# Antibody Fv variants against a plant cytochrome c oxidase subunit

## The target and its site

The target was a cytochrome c oxidase subunit, or possibly one domain of it, from flowering plants (Mesangiospermae). The site spanned two helical segments and the C-terminal loop.

Target sequence: MDEIELKTAPVDFRFPTTNQSRHCFTRYIEFHRCVASKGEEAGECDKFAKYYRSLCPGEWVDKWNEQRESGTFAGPL

Starting Fv: VH: EVQLVESGGGLVQPGGSLRLSCAASGFTVYEYYMHWVRQAPGKGLEWVASIYPELDIISYADSVKGRFTISADTSKNTAYLQMNSLRAEDTAVYYCARGGDFDYSRPGYSYSSFAYWGQGTLVTVSS VL: DIQMTQSPSSLSASVGDRVTITCRASQSSSYSLAWYQQKPGKAPKLLIYSASTLQSGVPSRFSGSRSGTDFTLTISSLQPEDFATYYCQQSVFGRFTFGQGTKVEIK

This is the structural model for those sequences.
Amino acid sequence: MDEIELKTAPVDFRFPTTNQSRHCFTRYIEFHRCVASKGEEAGECDKFAKYYRSLCPGEWVDKWNEQRESGTFAGPL
Amino acid sequence: EVQLVESGGGLVQPGGSLRLSCAASGFTVYEYYMHWVRQAPGKGLEWVASIYPELDIISYADSVKGRFTISADTSKNTAYLQMNSLRAEDTAVYYCARGGDFDYSRPGYSYSSFAYWGQGTLVTVSS
Amino acid sequence: DIQMTQSPSSLSASVGDRVTITCRASQSSSYSLAWYQQKPGKAPKLLIYSASTLQSGVPSRFSGSRSGTDFTLTISSLQPEDFATYYCQQSVFGRFTFGQGTKVEIK
Repeated sequence: MDEIELKTAPVDFRFPTTNQSRHCFTRYIEFHRCVASKGEEAGECDKFAKYYRSLCPGEWVDKWNEQRESGTFAGPL
Repeated sequence: EVQLVESGGGLVQPGGSLRLSCAASGFTVYEYYMHWVRQAPGKGLEWVASIYPELDIISYADSVKGRFTISADTSKNTAYLQMNSLRAEDTAVYYCARGGDFDYSRPGYSYSSFAYWGQGTLVTVSS
Repeated sequence: DIQMTQSPSSLSASVGDRVTITCRASQSSSYSLAWYQQKPGKAPKLLIYSASTLQSGVPSRFSGSRSGTDFTLTISSLQPEDFATYYCQQSVFGRFTFGQGTKVEIK
């Protein structure tokens, strides 16, 4: 009887936990750079918005949005 | 273990060119903000150039813009600084640096600070 | 470019002293200020990032704070290994600026 090992966490940090978080942030930056270049609501930027919204926890995005509005955001924007 | 090893420094005449290399290990250059920072003998630190390869974000200090070019070669896991039209005031130790690991609550660690540094390579521009 | 004014340019202190170094930014928007320590012949070492967050492995006698555009590095009780040059560094929109440095010397 084959048993699926349900208790084993991934042992290899090449798996997405760190990469997913970085990937989320990278797509968030990519979106806002697109908007800065092409204007808000440009259709060309919608795909980047879709990407970061599917990858990023809402609480992280809310925090980053607050930081951008207050001028305290430490990303490359 | 993150390591950065600079090479390519040396003596060059004014108007000459030199290419610096920053060989990276323990991480993938493509995914990180990479920087060159220089320090003239007896002087303070001066930022020179930065690259974030994944998004092709590149920036230069005004003092080197138009003369220096930063680049990265993902296949060699190496960042480069091509220095053309060198001047005496470019004489310095050149450090390669990397931003810190990503922290979503404090992205400045990755994108606004220099967490890892190489040993530096000396560039001397004189007649 | 961002203007950073770091003071003092040098100071003399004794072991056990409280030491304070200040950087003033030309813009009030920077929370991404970092502090570095450098000893002769060595690369700089990151001490504090995001104005007040201590880098891993840095002793707790180091602290950073912000008041408006003024940023402060404090060493609560100076140790012999703390005699070095200190730099602040700010970034805005992917550009980076170091302060002029503060040399901390033994009195």

Numbering is sequential along each chain. Antibody residues carry the prefix VH or VL, and unprefixed residues belong to the target. All structures and outcomes came from computational prediction, and none was measured. Each variant was compared with its parent, the best design up to that point.

## CDR-H3 and its neighboring loops

The first variant changed VH Tyr111 to Phe, VL Ser91 to Ala and VL Phe93 to Gly, and was favored by the calculation. The starting Fv had no reliable binding mode, but now VH Phe111 in CDR-H3 lay against Phe25 and Pro76, nonpolar partners suited to a ring without a hydroxyl. In CDR-L3, VL Gly93 grazed Leu77 and VL Ala91 made no lasting contact. Individual contributions could not be separated, and all three mutations were carried forward.

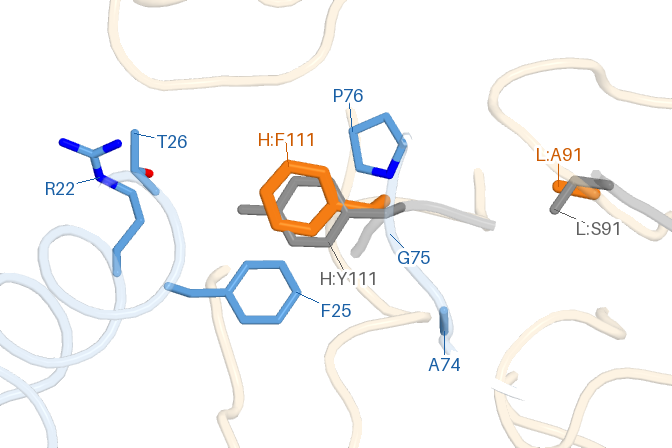
VH Tyr111 to Phe and VL Ser91 to Ala near Phe25, Ala74 and Pro76, with old side chains gray, new ones orange and target residues blue. Dashes in these pictures mark polar contacts in a single prediction; a bond that most other predictions lack is treated as absent in the text.

VH Val29 to Ile, VH Glu31 to Leu and VH Tyr104 to Pro were together disfavored. In CDR-H1, VH Leu31 still met Arg22 but offered a backbone hydrogen bond in place of the salt bridge, a plausible cost. VH Pro104 touched Trp60 as the tyrosine had, and VH position 29 stayed off the target. The Fv shifted, and VH Tyr52 no longer rested on Thr26.

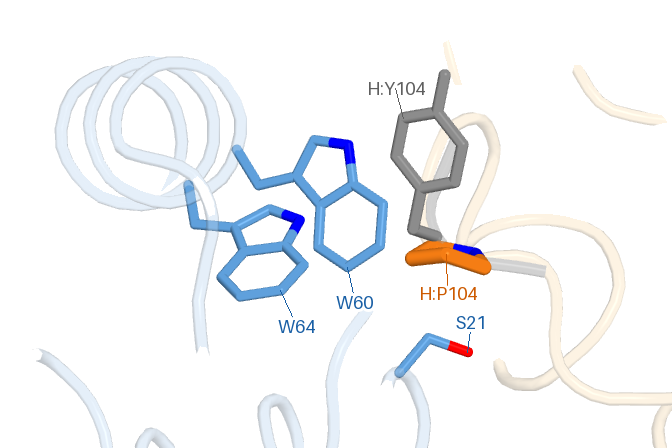
VH Tyr104 to Pro with Ser21, Trp60 and Trp64.

The calculation was indifferent to VH Thr28 to Ser, VH Pro107 to Gly and VH Phe111 to Asp, so the parent was kept. VH position 28 made no steady contact either way, but both CDR-H3 mutations gave up packing on Phe25, and VH Gly107 only skimmed Trp64, Gln67 and Ala74. The Fv repositioned, releasing VH Tyr52 from Thr26. New contacts from VH Tyr30, VH Glu54 and VH Leu55 to Arg22 may have compensated.

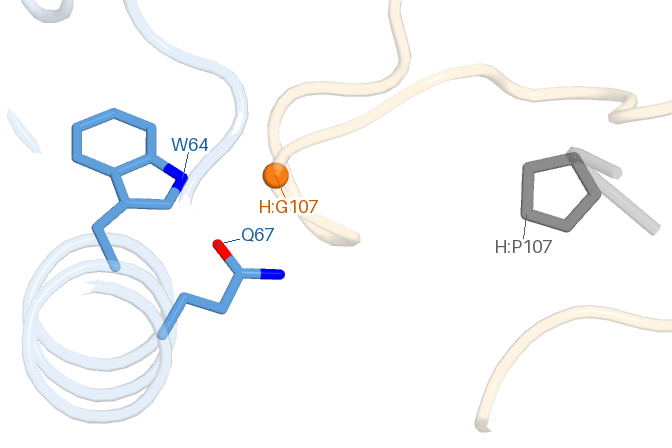
VH Pro107 to Gly near Trp64 and Gln67, with the parent overlaid on the new pose.

## CDR-H2 and the Arg22 helix

Combining VH Glu54 to Thr, VH Leu55 to Arg and VH Phe111 to Tyr was strongly disfavored. No credible complex remained. In the parent, VH Glu54 formed salt bridges with Arg22 and Arg27, VH Leu55 lay across Thr26, Ile29 and Glu30, and VH Phe111 covered Phe25 and Pro76. Removing an acid and adding a base probably suited this arginine-rich helix poorly, although the restored hydroxyl may also have mattered.

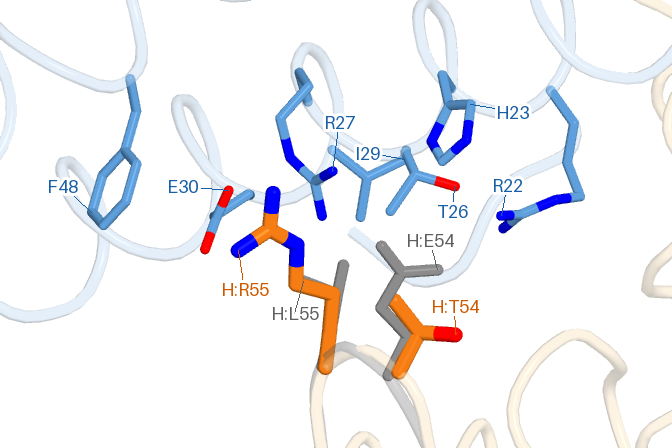
VH Leu55 to Arg and VH Glu54 to Thr near Arg22, Thr26, Arg27 and Ile29, with the variant overlaid on the parent's pose.

VH Glu31 to Lys, VH Leu55 to Val and VH Phe102 to Tyr were also heavily disfavored. The binding mode became uncertain. Lysine reversed the charge that had paired with Arg22, and valine shortened the side chain lying on the helix. Tyrosine added a polar group where VH Phe102 had fitted against Ser21, Arg22 and Phe25. Any of these could have been responsible.

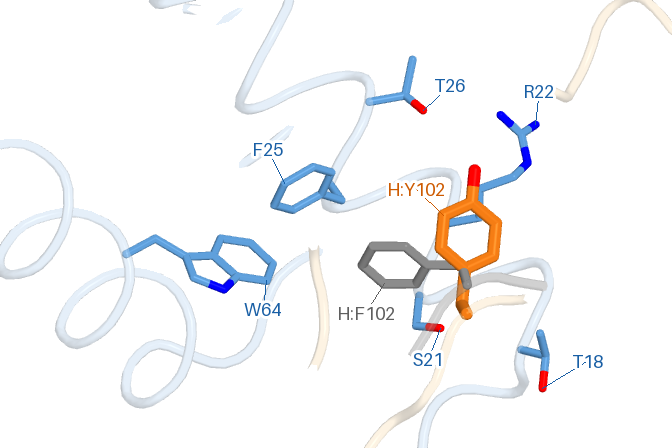
VH Phe102 to Tyr near Ser21, Arg22 and Phe25, with the variant overlaid on the parent's pose.

The next variant joined VH Leu55 to Val with VL Ser30 to Thr and VL Gly93 to Thr, and the calculation disfavored it sharply. It could not be placed reliably. The original VL residues had only brushed Thr72 and Leu77, respectively. Valine may have lacked the reach to cover Thr26, Ile29 and Glu30, or a branched residue may have restricted CDR-L3 where glycine had allowed flexibility.

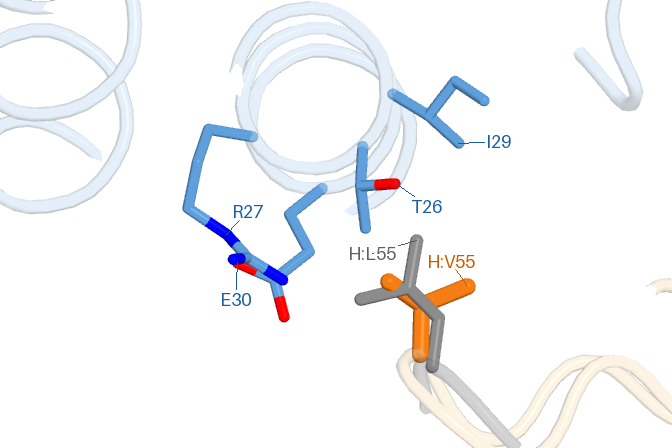
VH Leu55 to Val with Thr26, Arg27, Ile29 and Glu30.

## The aromatic surface and the C-terminal loop

VH Tyr33 to Phe, VH Tyr104 to Pro and VH Gly108 to Leu were strongly favored by the calculation. Whereas the tyrosine had grazed Pro76, VH Phe33 packed against both Pro76 and Phe25. VH position 104 moved from Trp60 to Pro16 and Thr17, and VH Leu108 lightly met Trp64, Gln67 and Phe73, where glycine had skimmed Ala74. VH Tyr52 gained Phe25, VH Pro107 gained Trp60 and VH Phe111 gained Phe73. Broader nonpolar coverage was a likely explanation, although no mutation was isolated and the same proline had appeared in a disfavored variant. This design became the parent.

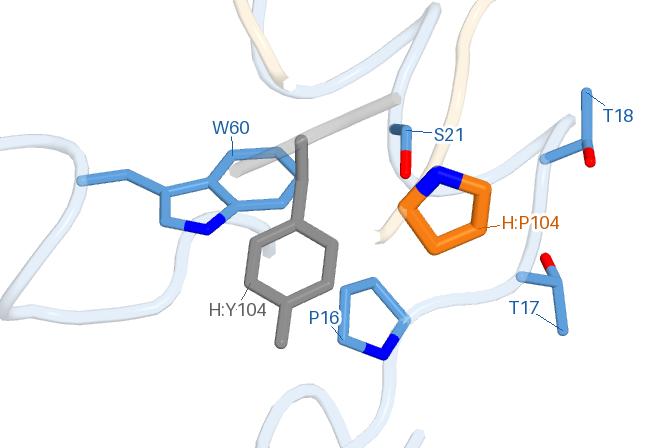
VH Tyr104 to Pro near Pro16, Thr17 and Trp60, with the previous parent overlaid on the new pose.

The calculation disfavored VH Glu31 to Leu with VL Ser32 to Asp and VL Gly93 to Ser. VL Ser93 kept the backbone hydrogen bonds that the glycine now made with Phe73 and Ala74, and added a bond to the Leu77 backbone. VL Asp32 packed on Ala74, which serine had only brushed. These gains apparently did not offset losing the Arg22 salt bridge, as in the earlier VH Leu31 variant. VH Tyr52 also left Phe25.

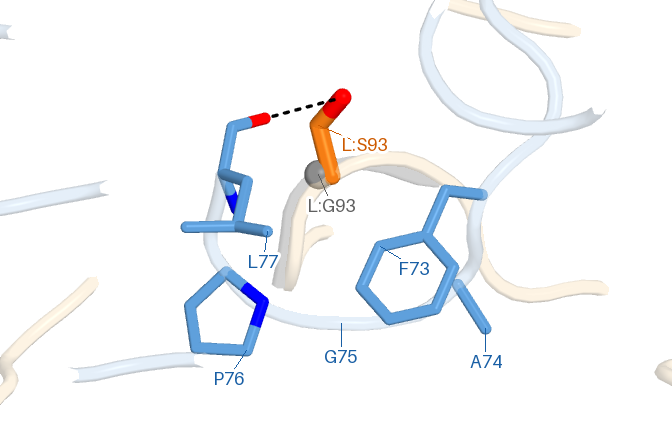
VL Gly93 to Ser with Phe73, Ala74 and Leu77.

A large penalty accompanied VH Pro107 to Ile, VH Ser112 to His and VL Ser32 to Asp. The proline had rested on Trp60 and Trp64, whereas isoleucine met Phe25, Trp64 and Ala74. VH His112 turned a faint contact with Ala74 into packing and a backbone bond, while VL Asp32 disengaged. The Fv shifted, and both VH Phe33 and VH Tyr52 lost Phe25, perhaps because proline had held CDR-H3 in shape.

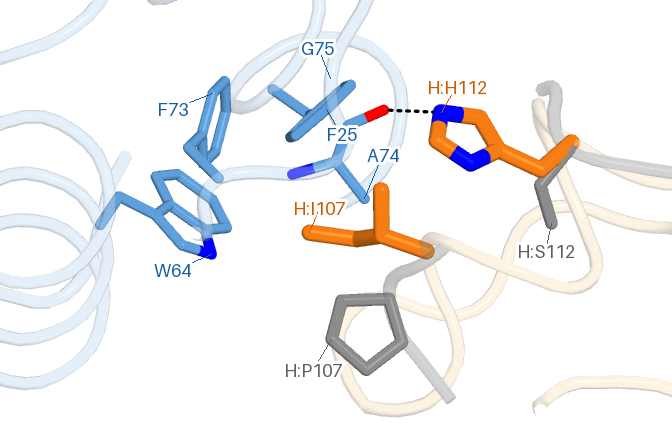
VH Pro107 to Ile and VH Ser112 to His near Phe25, Trp64 and Ala74, with the parent overlaid on the new pose.

VH Ile57 to Leu, alone in CDR-H2, was disfavored. Leucine retained Arg33 and Pro76 and also reached Ile29, while VH Tyr52 exchanged packing on Phe25 for a hydrogen bond to Arg22. The contacts did not clearly explain the decline.

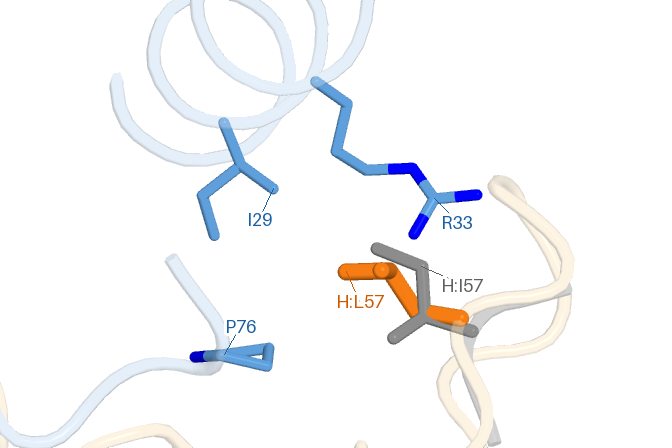
VH Ile57 to Leu with Ile29, Arg33 and Pro76.

VH Phe111 to Ile, VL Gly93 to Phe and VL Gly94 to Leu were severely disfavored. No dependable pose survived. The parent's two glycines had bonded backbone to backbone with Phe73, Ala74 and Gly75, a close approach that bulky side chains could obstruct. Isoleucine also removed the ring that had lain between this stretch and Phe25.

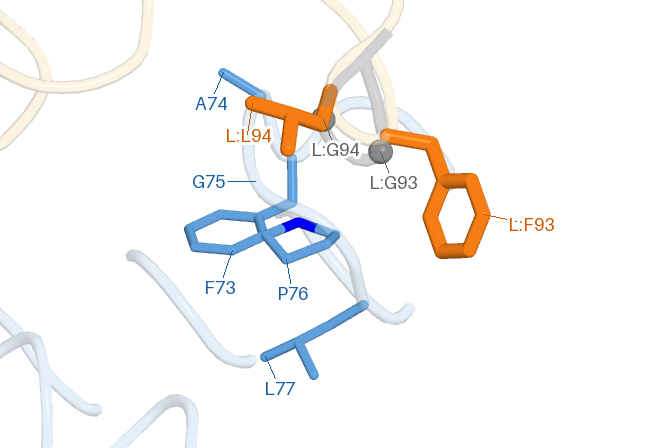
VL Gly93 to Phe and VL Gly94 to Leu beside the loop from Phe73 to Leu77.

With VH Ile57 to Leu, VH Pro104 to Arg and VL Val92 to Met, the design was again strongly disfavored. VH Leu57 kept Arg33 and Pro76, but VH Arg104 held only Thr17 and lost Pro16. VL Met92 settled on Thr72 in place of valine's light contacts with Gly71, Phe73 and Ala74. VH Phe33 also lost Pro76, suggesting that the longer side chains disturbed the wider fit.

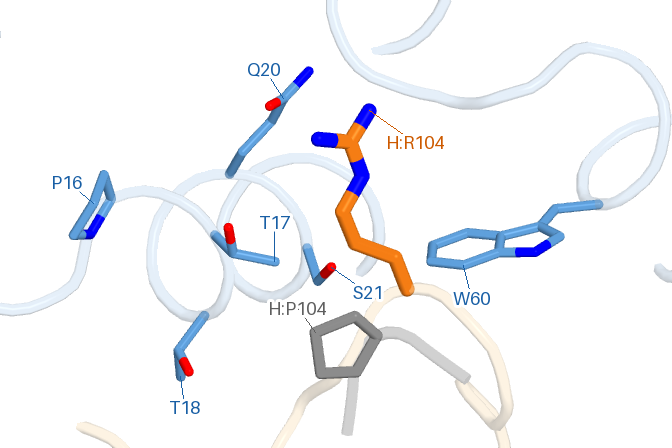
VH Pro104 to Arg with Pro16, Thr17 and Trp60.

## Side-chain size across the helix and loop

The calculation weighed heavily against VH Phe33 to Ile, VH Leu55 to Phe and VL Gly94 to Thr. The complex was no longer well defined. The mutations removed the ring on Phe25 and Pro76, enlarged the residue on Thr26, Ile29 and Glu30, and added a branch where the backbone had bonded to Ala74 and Gly75. Each could have spoiled a close fit.

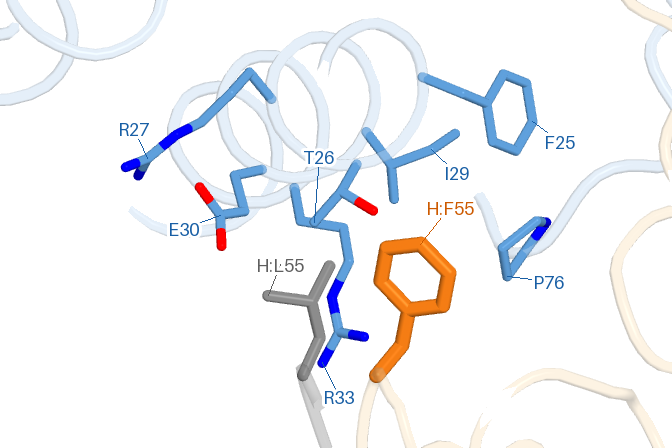
VH Leu55 to Phe with Thr26, Ile29 and Glu30.

Though chemically conservative, VH Glu31 to Asp, VH Tyr52 to Phe and VH Phe111 to Trp were strongly disfavored. Aspartate preserved the Arg22 salt bridge. VH Phe52, lacking the hydroxyl, lost the hydrogen bond to Thr26 along with packing on Phe25. VH Trp111 kept Phe25, Ala74 and Gly75 but lost Phe73. Retaining charge and aromaticity was evidently insufficient.

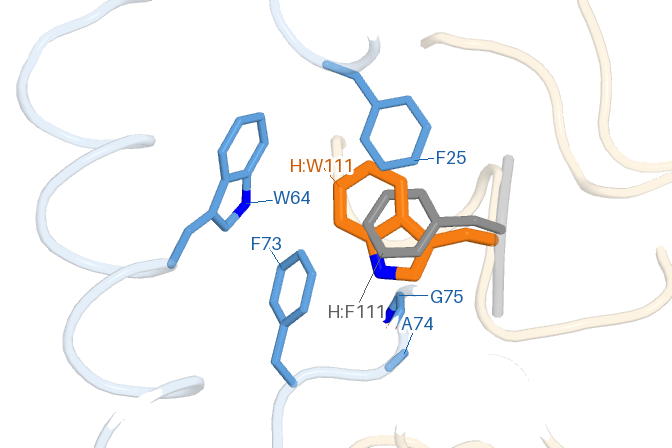
VH Phe111 to Trp with Phe25, Phe73, Ala74 and Gly75.

VL Val92 to Ala was strongly disfavored on its own. Only a faint contact with Gly71 disappeared, while those with Phe73 and Ala74 persisted, so contacts did not account for the size of the effect. Valine may instead have supported the shape of CDR-L3.

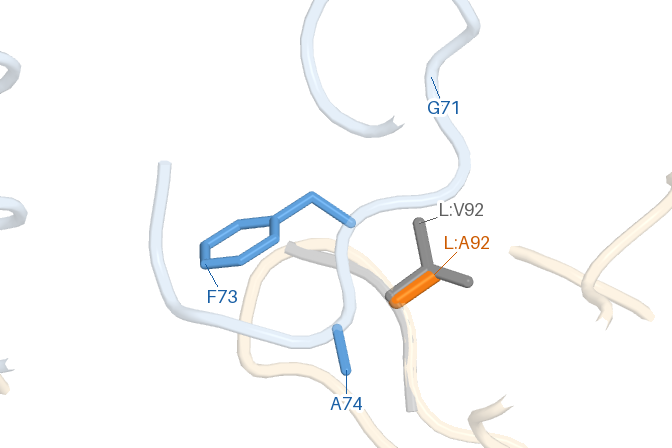
VL Val92 to Ala with Gly71, Phe73 and Ala74.

The combination of VH Pro107 to Ala, VL Ser30 to His and VL Ala91 to Ile was heavily disfavored. VH Ala107 gave up Trp60 and Trp64, and VL His30 lost serine's slight contact with Thr72. VL Ile91 merely grazed Ala74, against which the smaller alanine had packed. The Fv moved and VH Phe111 left Phe73 and Ala74, consistent with a reshaped CDR-H3 or crowding in CDR-L3.

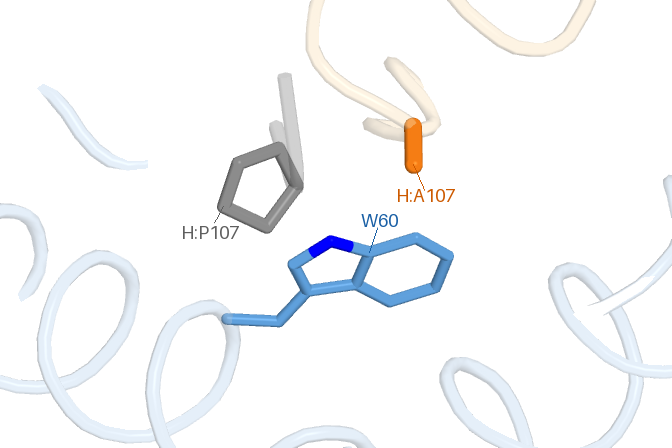
VH Pro107 to Ala near Trp60, with the parent overlaid on the new pose.

VH Phe33 to Pro, VH Leu55 to Tyr and VL Ser30 to Gly were disfavored by a wide margin. The model found no convincing placement. Proline removed the aromatic contact with Phe25 and Pro76, and tyrosine may have been too large for the surface at Thr26, Ile29 and Glu30. The serine had been peripheral, just reaching Thr72.

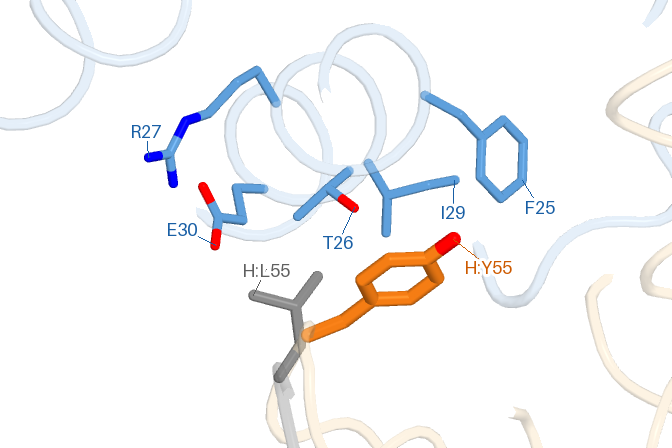
VH Leu55 to Tyr with Thr26, Ile29 and Glu30.

VH Ser112 to Leu, a single CDR-H3 mutation, was favored by the calculation. Leucine packed against Ala74, which serine had hardly reached, probably giving its methyl group a better nonpolar partner. VH Phe102 gained Trp60, VH Leu108 gained Phe25 and VH Tyr52 bonded to Arg22. These changes apparently outweighed VH Phe111 leaving Phe73 and Ala74 and VH Tyr52 leaving Phe25. The mutation was retained.

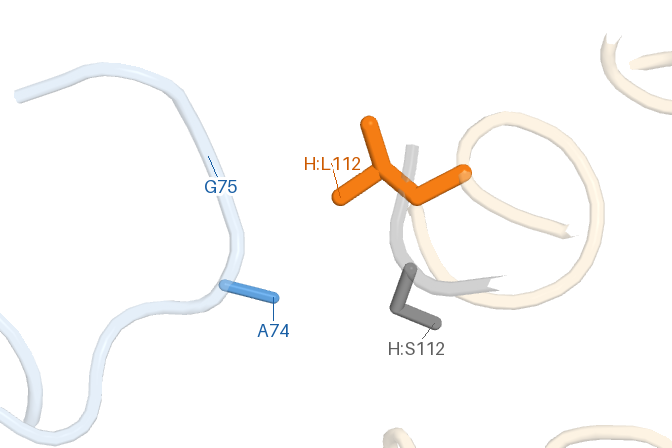
VH Ser112 to Leu with Ala74 and Gly75.

## The assembled interface

That variant was the best overall, with a confidently predicted interface, and was strongly favored over the starting Fv. It carried VH Phe33, VH Pro104, VH Leu108, VH Phe111, VH Leu112, VL Ala91 and VL Gly93.

Final Fv: VH: EVQLVESGGGLVQPGGSLRLSCAASGFTVYEYFMHWVRQAPGKGLEWVASIYPELDIISYADSVKGRFTISADTSKNTAYLQMNSLRAEDTAVYYCARGGDFDPSRPLYSFLSFAYWGQGTLVTVSS VL: DIQMTQSPSSLSASVGDRVTITCRASQSSSYSLAWYQQKPGKAPKLLIYSASTLQSGVPSRFSGSRSGTDFTLTISSLQPEDFATYYCQQAVGGRFTFGQGTKVEIK

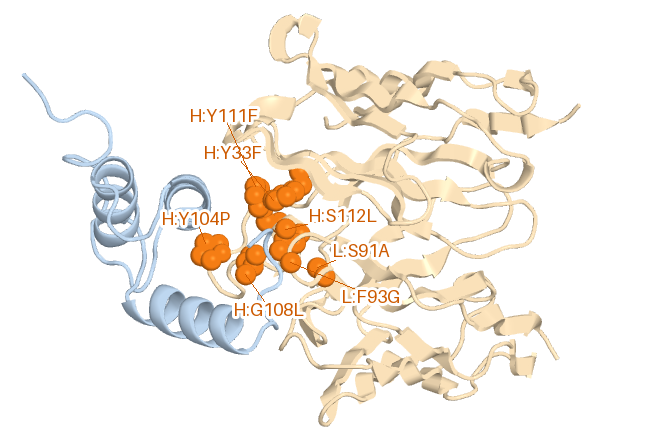
The final complex, with the target pale blue, the Fv pale orange and side chains that differ from the start as orange spheres.

The predictions favored nonpolar cover for the target's aromatic surface. VH Phe33, VH Phe102, VH Leu108 and VH Phe111 surrounded Phe25, while VH Pro104 and VH Pro107 met Trp60, and VH Tyr109 added a hydrogen bond to Gln67. Along the Arg22 helix, the favored arrangement placed glutamates at VH 31 and VH 54 against the arginines, a tyrosine at VH 52 for hydrogen bonding, and aliphatic side chains at VH 55 and VH 57. The C-terminal loop was best matched by VL Gly93 and VL Gly94 pairing with its backbone and VH Leu112 covering Ala74. Single mutations directly supported leucine at VH 112, isoleucine at VH 57 and valine at VL 92.

The predictions argued against positive charge facing Arg22 and Arg27, replacing VH Leu55, bulky residues at the CDR-L3 glycines, and removing VH Phe33 or VH Pro107 once they were engaged. These cautions rested on combined mutations, so they were less certain for any one position.